The target was an antibiotic biosynthesis monooxygenase from Acinetobacter, possibly a single domain of the protein. Its binding site lay mainly on β-strands, bordered by helices and loops.

Target sequence: MRYVVIFKAIINEFDQEYNEMATKLRDRALLKFNCQKFESFCVDKNEIALSYWNNLEDIKAWHYDTEHQIAQQLGKEK

Starting minibinder, 67 residues: VSAVARNSARSRRLLPIVNRIFARQREREGKAERADEVLTVPLDEGDGADPADLSSDDLRELRDFLN

Modelled complex:
């Protein structure tokens, strides 16, 4: 493993929709984008995710994919 | 349906390290705090161009936590 991506978010409400998207994005990183390891932490209302990678191109591809997955979900909401 | 480690002693050690790393990055870029933030950090020293202003002490502390 050569890189770690540090994600931190302040989450006021952990609902089912949020958890389902988070699981989907994690699974896509591991299965489709060559993420080597993924750890998640919640401290009070802070979510921290650490993902481990071998190259920057896979990280970039996953970030781009993540933006599209989130945008598609928002577009489905009424 | 997500396996998230909540409020563990390990995660409480991680939070201040991550907060300092992001605070330094915001200061360097002149940006305000946001609800979410992301940063890519090399795990090995010298594998990539680390920003010179990003504290090596904070990165070393993060690497120690990860091991």
């Amino acid at each position: 493993m050569r890189y770690v991506v540090i994600f931190k978010a302040i989450i006021n409400e952990f609902d089912q929709e949020y958890n389902e998207m988070a699981t989907k994005l994690r699974d896509r990183a591991l299965l489709k984008f060559n993420c080597q390891k993924f750890e998640s932490f919640c401290v009070d209302k802070n979510e921290i995710a650490l993902s481990y990678w071998n190259n920057l191109e896979d990280i970039k591809a996953w970030h781009y994919d993540t933006e599209h997955q989130i945008a598609q979900q928002l577009g489905k909401e009424k | 349906v997500s396996a998230v480690a909540r409020n563990s002693a390990r995660s409480r050690r991680l939070l201040p390290i991550v907060n300092r790393i992001f605070a330094r990055q915001r200061e360097r870029e002149g940006k305000a705090e946001r609800a979410d933030e992301v940063l890519t950090v090399p795990l090995d020293e010298g594998d990539g161009a680390d920003p010179a202003d990003l504290s090596s002490d904070d990165l070393r502390e993060l690497r120690d936590f990860l091991n």

All structures and outcomes described here came from calculation, and none was measured experimentally. Initially, the binder's strand paired with the target backbone from V4 to K8, its N-terminal loop ran along target S40 and C42, and its first helix covered target F41, I48 and I6. Each candidate carried binder substitutions and was compared with the reference, the best design up to that point.

Candidate 1 combined A5E and L39P and had lower predicted affinity. Binder E5 retained the loop's backbone hydrogen bonds, and P39 still bonded to target I6, but binder A35 lost its backbone bond to target I10 and binder R10 its salt bridge to target E39. Proline, which lacks an amide hydrogen, may have suited the strand poorly.

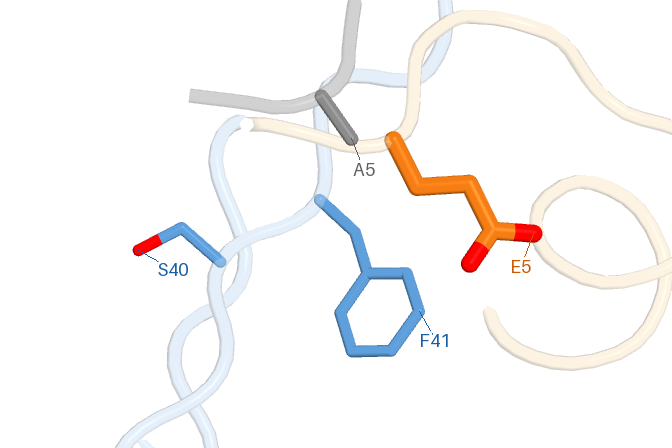
A5E beside target S40 and F41, with the old side chain gray, the new one orange and target residues blue. These views use one predicted model apiece and draw its polar contacts as dashes; the text counts only contacts that most of the models share.

With L14Y, F22L and V41F in candidate 2, the modelled interface deteriorated sharply. In the first helix, L14 had rested against target F41, I48 and L50, whereas tyrosine only grazed F41, and L22 no longer reached target I6. The binder's new strand phenylalanine met target V4 and I6, but its N-terminal loop lost backbone pairing with target S40 and C42.

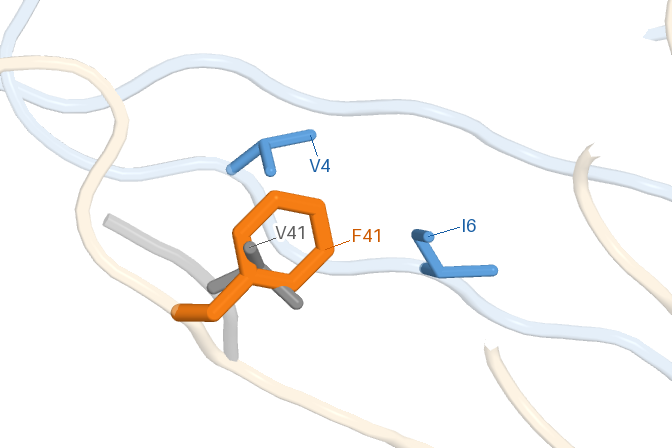
V41F with target V4 and I6.

Candidate 3, carrying P42G and L62S, was predicted to bind much more weakly and adopted a different pose. Glycine exchanged proline's contact with target Y3 for a backbone bond to target R2, while serine in the second helix lost target I6. A more flexible strand and a lost hydrophobic contact could both have contributed.

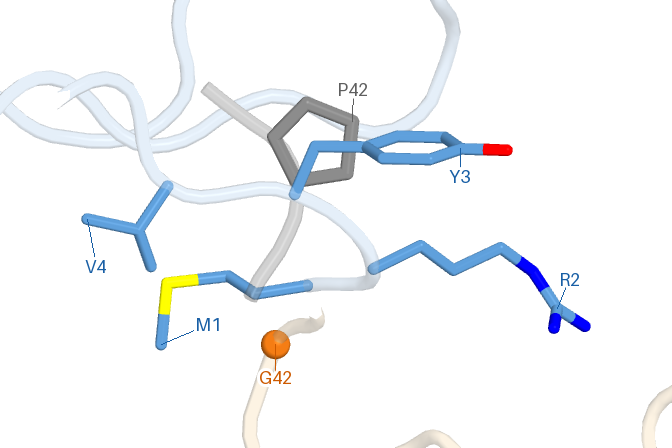
P42G with target M1, R2, Y3 and V4, the old binder superimposed on the new pose.

S2H and D44E in candidate 4 left predicted affinity essentially unchanged. Both loop positions were peripheral: histidine lost a marginal contact with target T23, and glutamate, like aspartate, only brushed target R2.

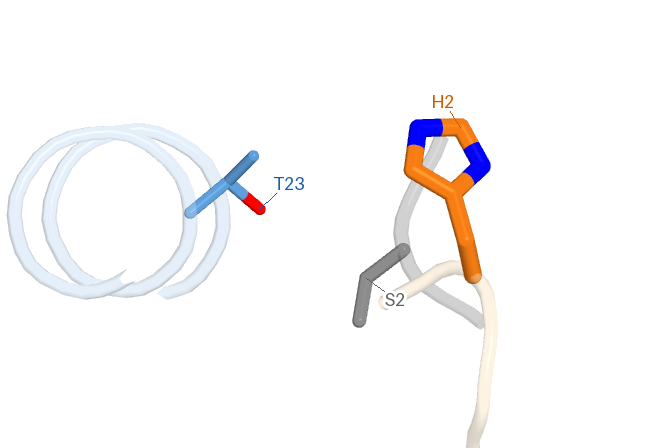
S2H near target T23.

Candidate 5 introduced V1Q, S11A and P42N, and the modelled interface improved. Binder A11 kept the helix against target F41, plausibly suiting both the helix and that aromatic surface better than serine. N42 preserved contact with target Y3, Q1 made no lasting contact, and binder D44 settled against target R2. The individual contributions were unresolved, and all three substitutions entered the reference.

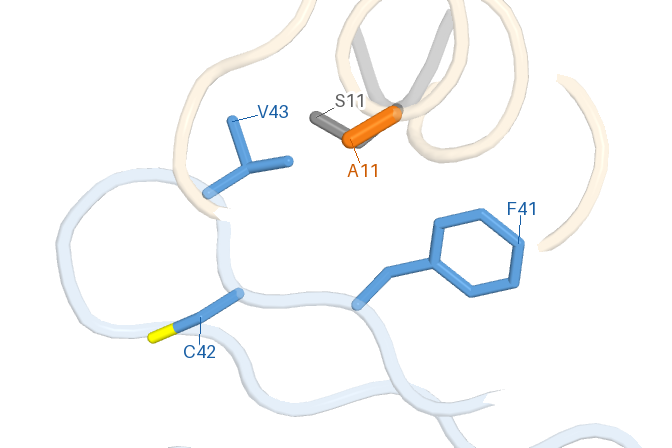
S11A with target F41, C42 and V43.

Predicted affinity was higher for candidate 6, with V4R and D36A. The binder's loop valine had touched target S40 and F41; arginine also reached target F14, hydrogen-bonded to N19 and formed a salt bridge with E47. In the strand, A36 kept target F7 but lost A9. The long, charged arginine offered the likelier explanation, although it was not tested alone. This candidate became the reference.

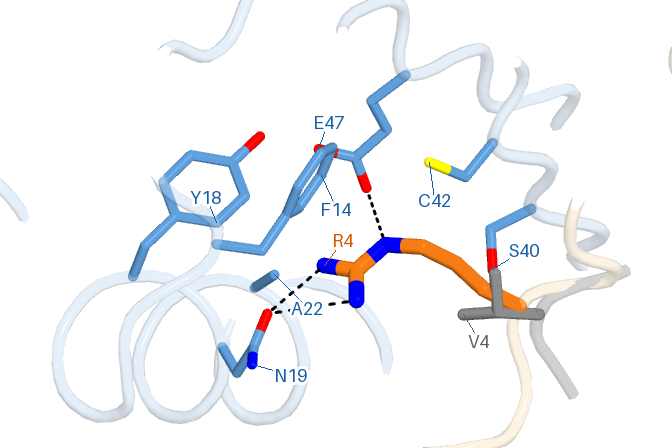
V4R among target F14, Y18, N19, A22, S40, C42 and E47.

A5G and R10E, in candidate 7, were strongly disfavored by the calculation. Binder position 5 lost its backbone bonds to target S40 and C42, position 10 lost target E39 and F41, and several contacts of binder R4 disappeared. Glycine may have loosened the loop, while glutamate would be expected to repel target E39.

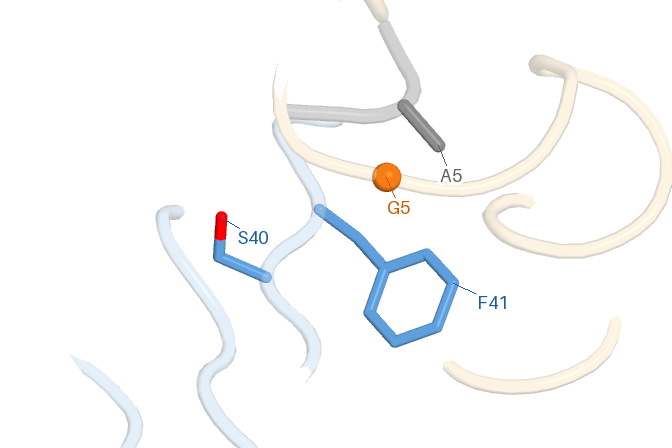
A5G with target S40 and F41.

Candidate 8 contained R6V, V38A and N42D and was predicted to bind more weakly. Shortening the binder's loop residue R6 left little contact with target C42, and binder L62 lost target I6. In the strand, A38 met target F7 and D42 formed a salt bridge with target R2, but these gains apparently did not compensate.

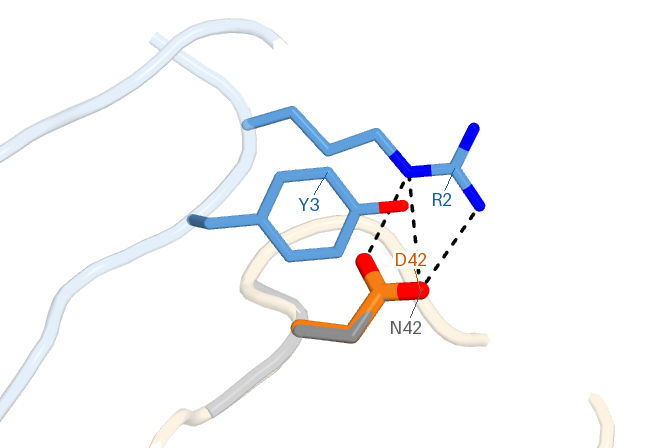
N42D with target R2 and Y3.

Candidate 9 paired A5E with A49P and was favored by the calculation. Binder E5 preserved alanine's contacts with target S40, F41 and C42. P49 brought a previously unengaged loop position against target L56, and binder D47 gained a backbone hydrogen bond to target R2, suggesting that proline helped organize this loop. Both substitutions were carried forward. The result also cast suspicion on L39P in candidate 1, though the backgrounds differed.

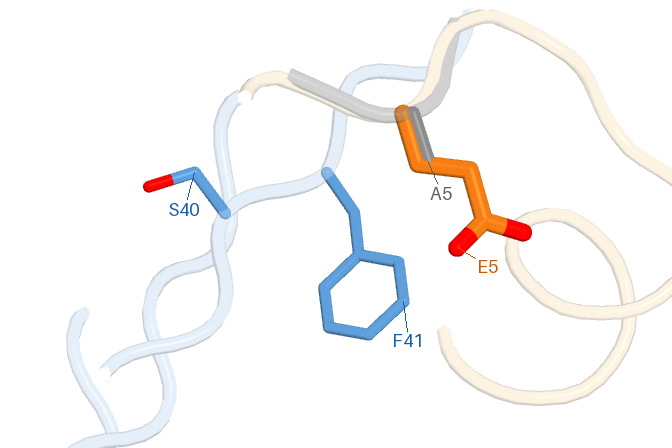
A5E with target S40 and F41.

Predicted affinity was far lower with E5W, L14E and E37D in candidate 10. Binder W5 and D37 maintained their backbone bonds, but E14 lost target I48 and L50, and binder R4 and R6 left target C42. Placing a carboxylate against the hydrophobic patch was a plausible cause.

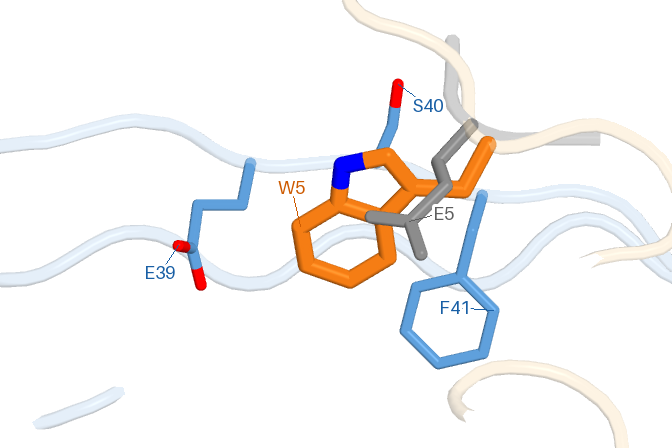
E5W with target E39, S40 and F41.

Candidate 11 carried E5V, V41I and N42Y, and its modelled interface deteriorated markedly. Binder V5 kept the loop contacts, while in the strand I41 added target I6 and Y42 added target R2. Elsewhere, binder R6 lost target C42, R10 lost target F41, and D47 lost its backbone bond to target R2. These changes did not clearly explain so large a decline.

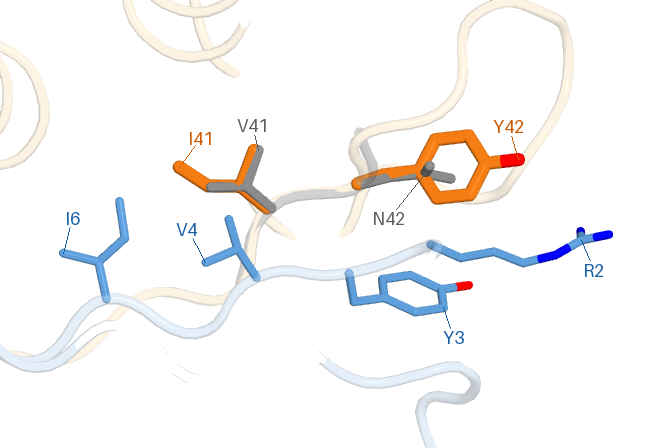
V41I and N42Y with target R2, Y3, V4 and I6.

For candidate 12, with N42D and D47A, predicted affinity was lower. Binder D42 gained a salt bridge to target R2, but those from binder positions 44 and 47 vanished, as did the contact between binder P49 and target L56. An acid in the strand thus seemed a poor replacement for the acidic loop's hold on R2.

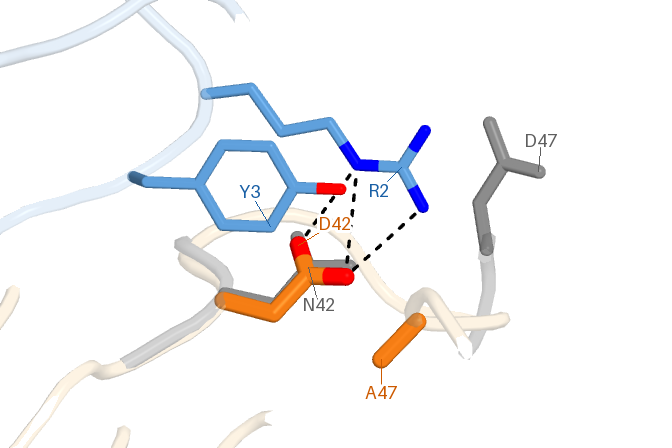
N42D and D47A with target R2 and Y3.

F22Y and A35M in candidate 13 were heavily disfavored by the calculation. Binder Y22 retained target I6 and K8 and added a hydrogen bond to the I6 backbone, while M35, just before the strand, added side-chain contact with target I10. Binder A36 lost target F7, and D47 its backbone bond to target R2. Burying a hydroxyl may have been costly, but the contacts gave no clear explanation.

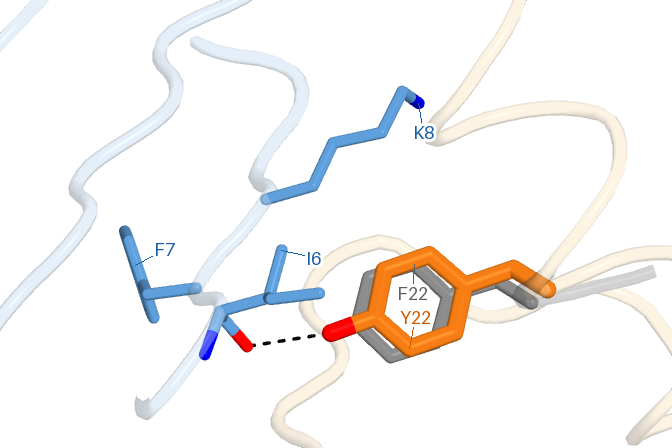
F22Y with target I6, F7 and K8.

Candidate 14, bearing R4H and F22R, was predicted to bind far more weakly. Neither new residue held a contact with the target, and binder E5 also lost its backbone pairing. Histidine probably lacked the reach and charge to engage target N19 and E47, while arginine at position 22 would have faced hydrophobic I6 and positively charged K8 on the target.

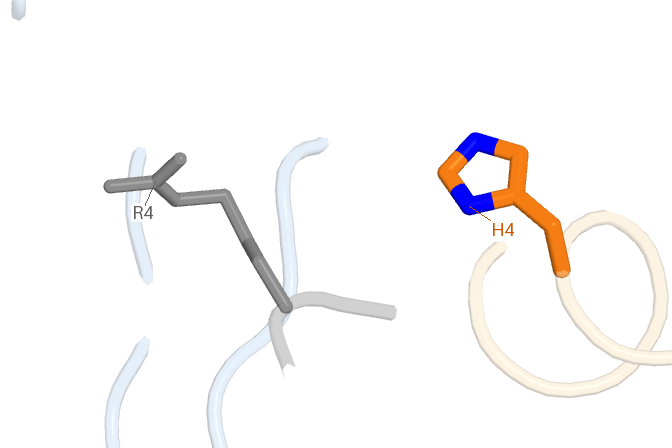
R4H with the old binder superimposed on the new pose and no target residue near enough to draw.

The modelled interface deteriorated greatly in candidate 15, which combined E5Y, L14M and L39Y. Binder M14 still covered target F41, I48 and L50, and Y39 kept the backbone bond to target I6. The clearest loss was at binder Y5, which gave up the loop's pairing and only skimmed target C42. Bulk alone was an inadequate explanation, since tryptophan had retained that pairing.

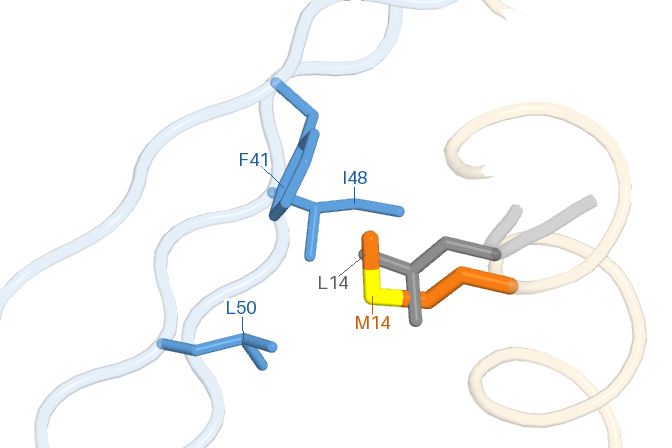
L14M with target F41, I48 and L50.

Candidate 16 brought together A35Y, N42D and P49W and had lower predicted affinity. Binder Y35 kept the backbone bond to target I10, and D42 again bridged to target R2. However, W49 lost target L56 and binder D47 lost its backbone bond to R2, consistent with proline having shaped this loop.

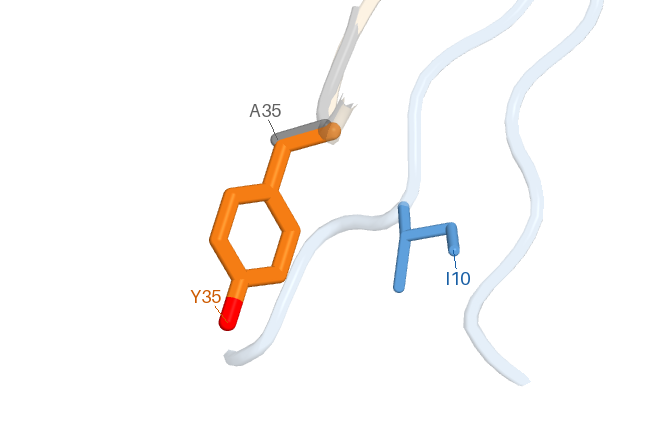
A35Y beside target I10.

The best design overall was candidate 9, which carried V1Q, V4R, A5E, S11A, D36A, P42N and A49P. Its interface was modelled with confidence, and its predicted affinity was much higher than that of the starting design.

Final sequence: QSARERNSARARRLLPIVNRIFARQREREGKAERAAEVLTVNLDEGDGPDPADLSSDDLRELRDFLN

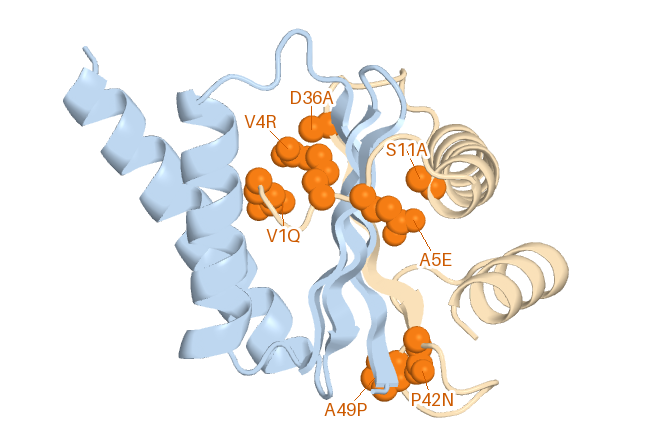
The final complex, with the target pale blue, the binder pale orange and side chains differing from the start as orange spheres.

Overall, the predictions favored backbone pairing in two places: binder positions 35 to 43 along target R2 to I10, and binder positions 5 and 7 along target S40 to D44. Between them, the preferred helix placed small A11 and hydrophobic L14, L15, V18 and F22 over target F41, I48, L50 and I6. Favored designs complemented the target's charges, with binder R4 at target E47, R10 at target E39, and D44 and D47 at target R2. They also kept a long side chain at binder position 6 against target C42, L62 against target I6, and P49 against target L56.

The calculations argued against charged or aromatic replacements for binder L14, any tested replacement of F22, glycine at positions 5 or 42, proline at 39, and charge reversal at 10. Every candidate containing N42D was disfavored despite its extra salt bridge, so added contacts did not ensure higher predicted affinity. Because substitutions were always tested in combination, these preferences for individual positions remained inferences.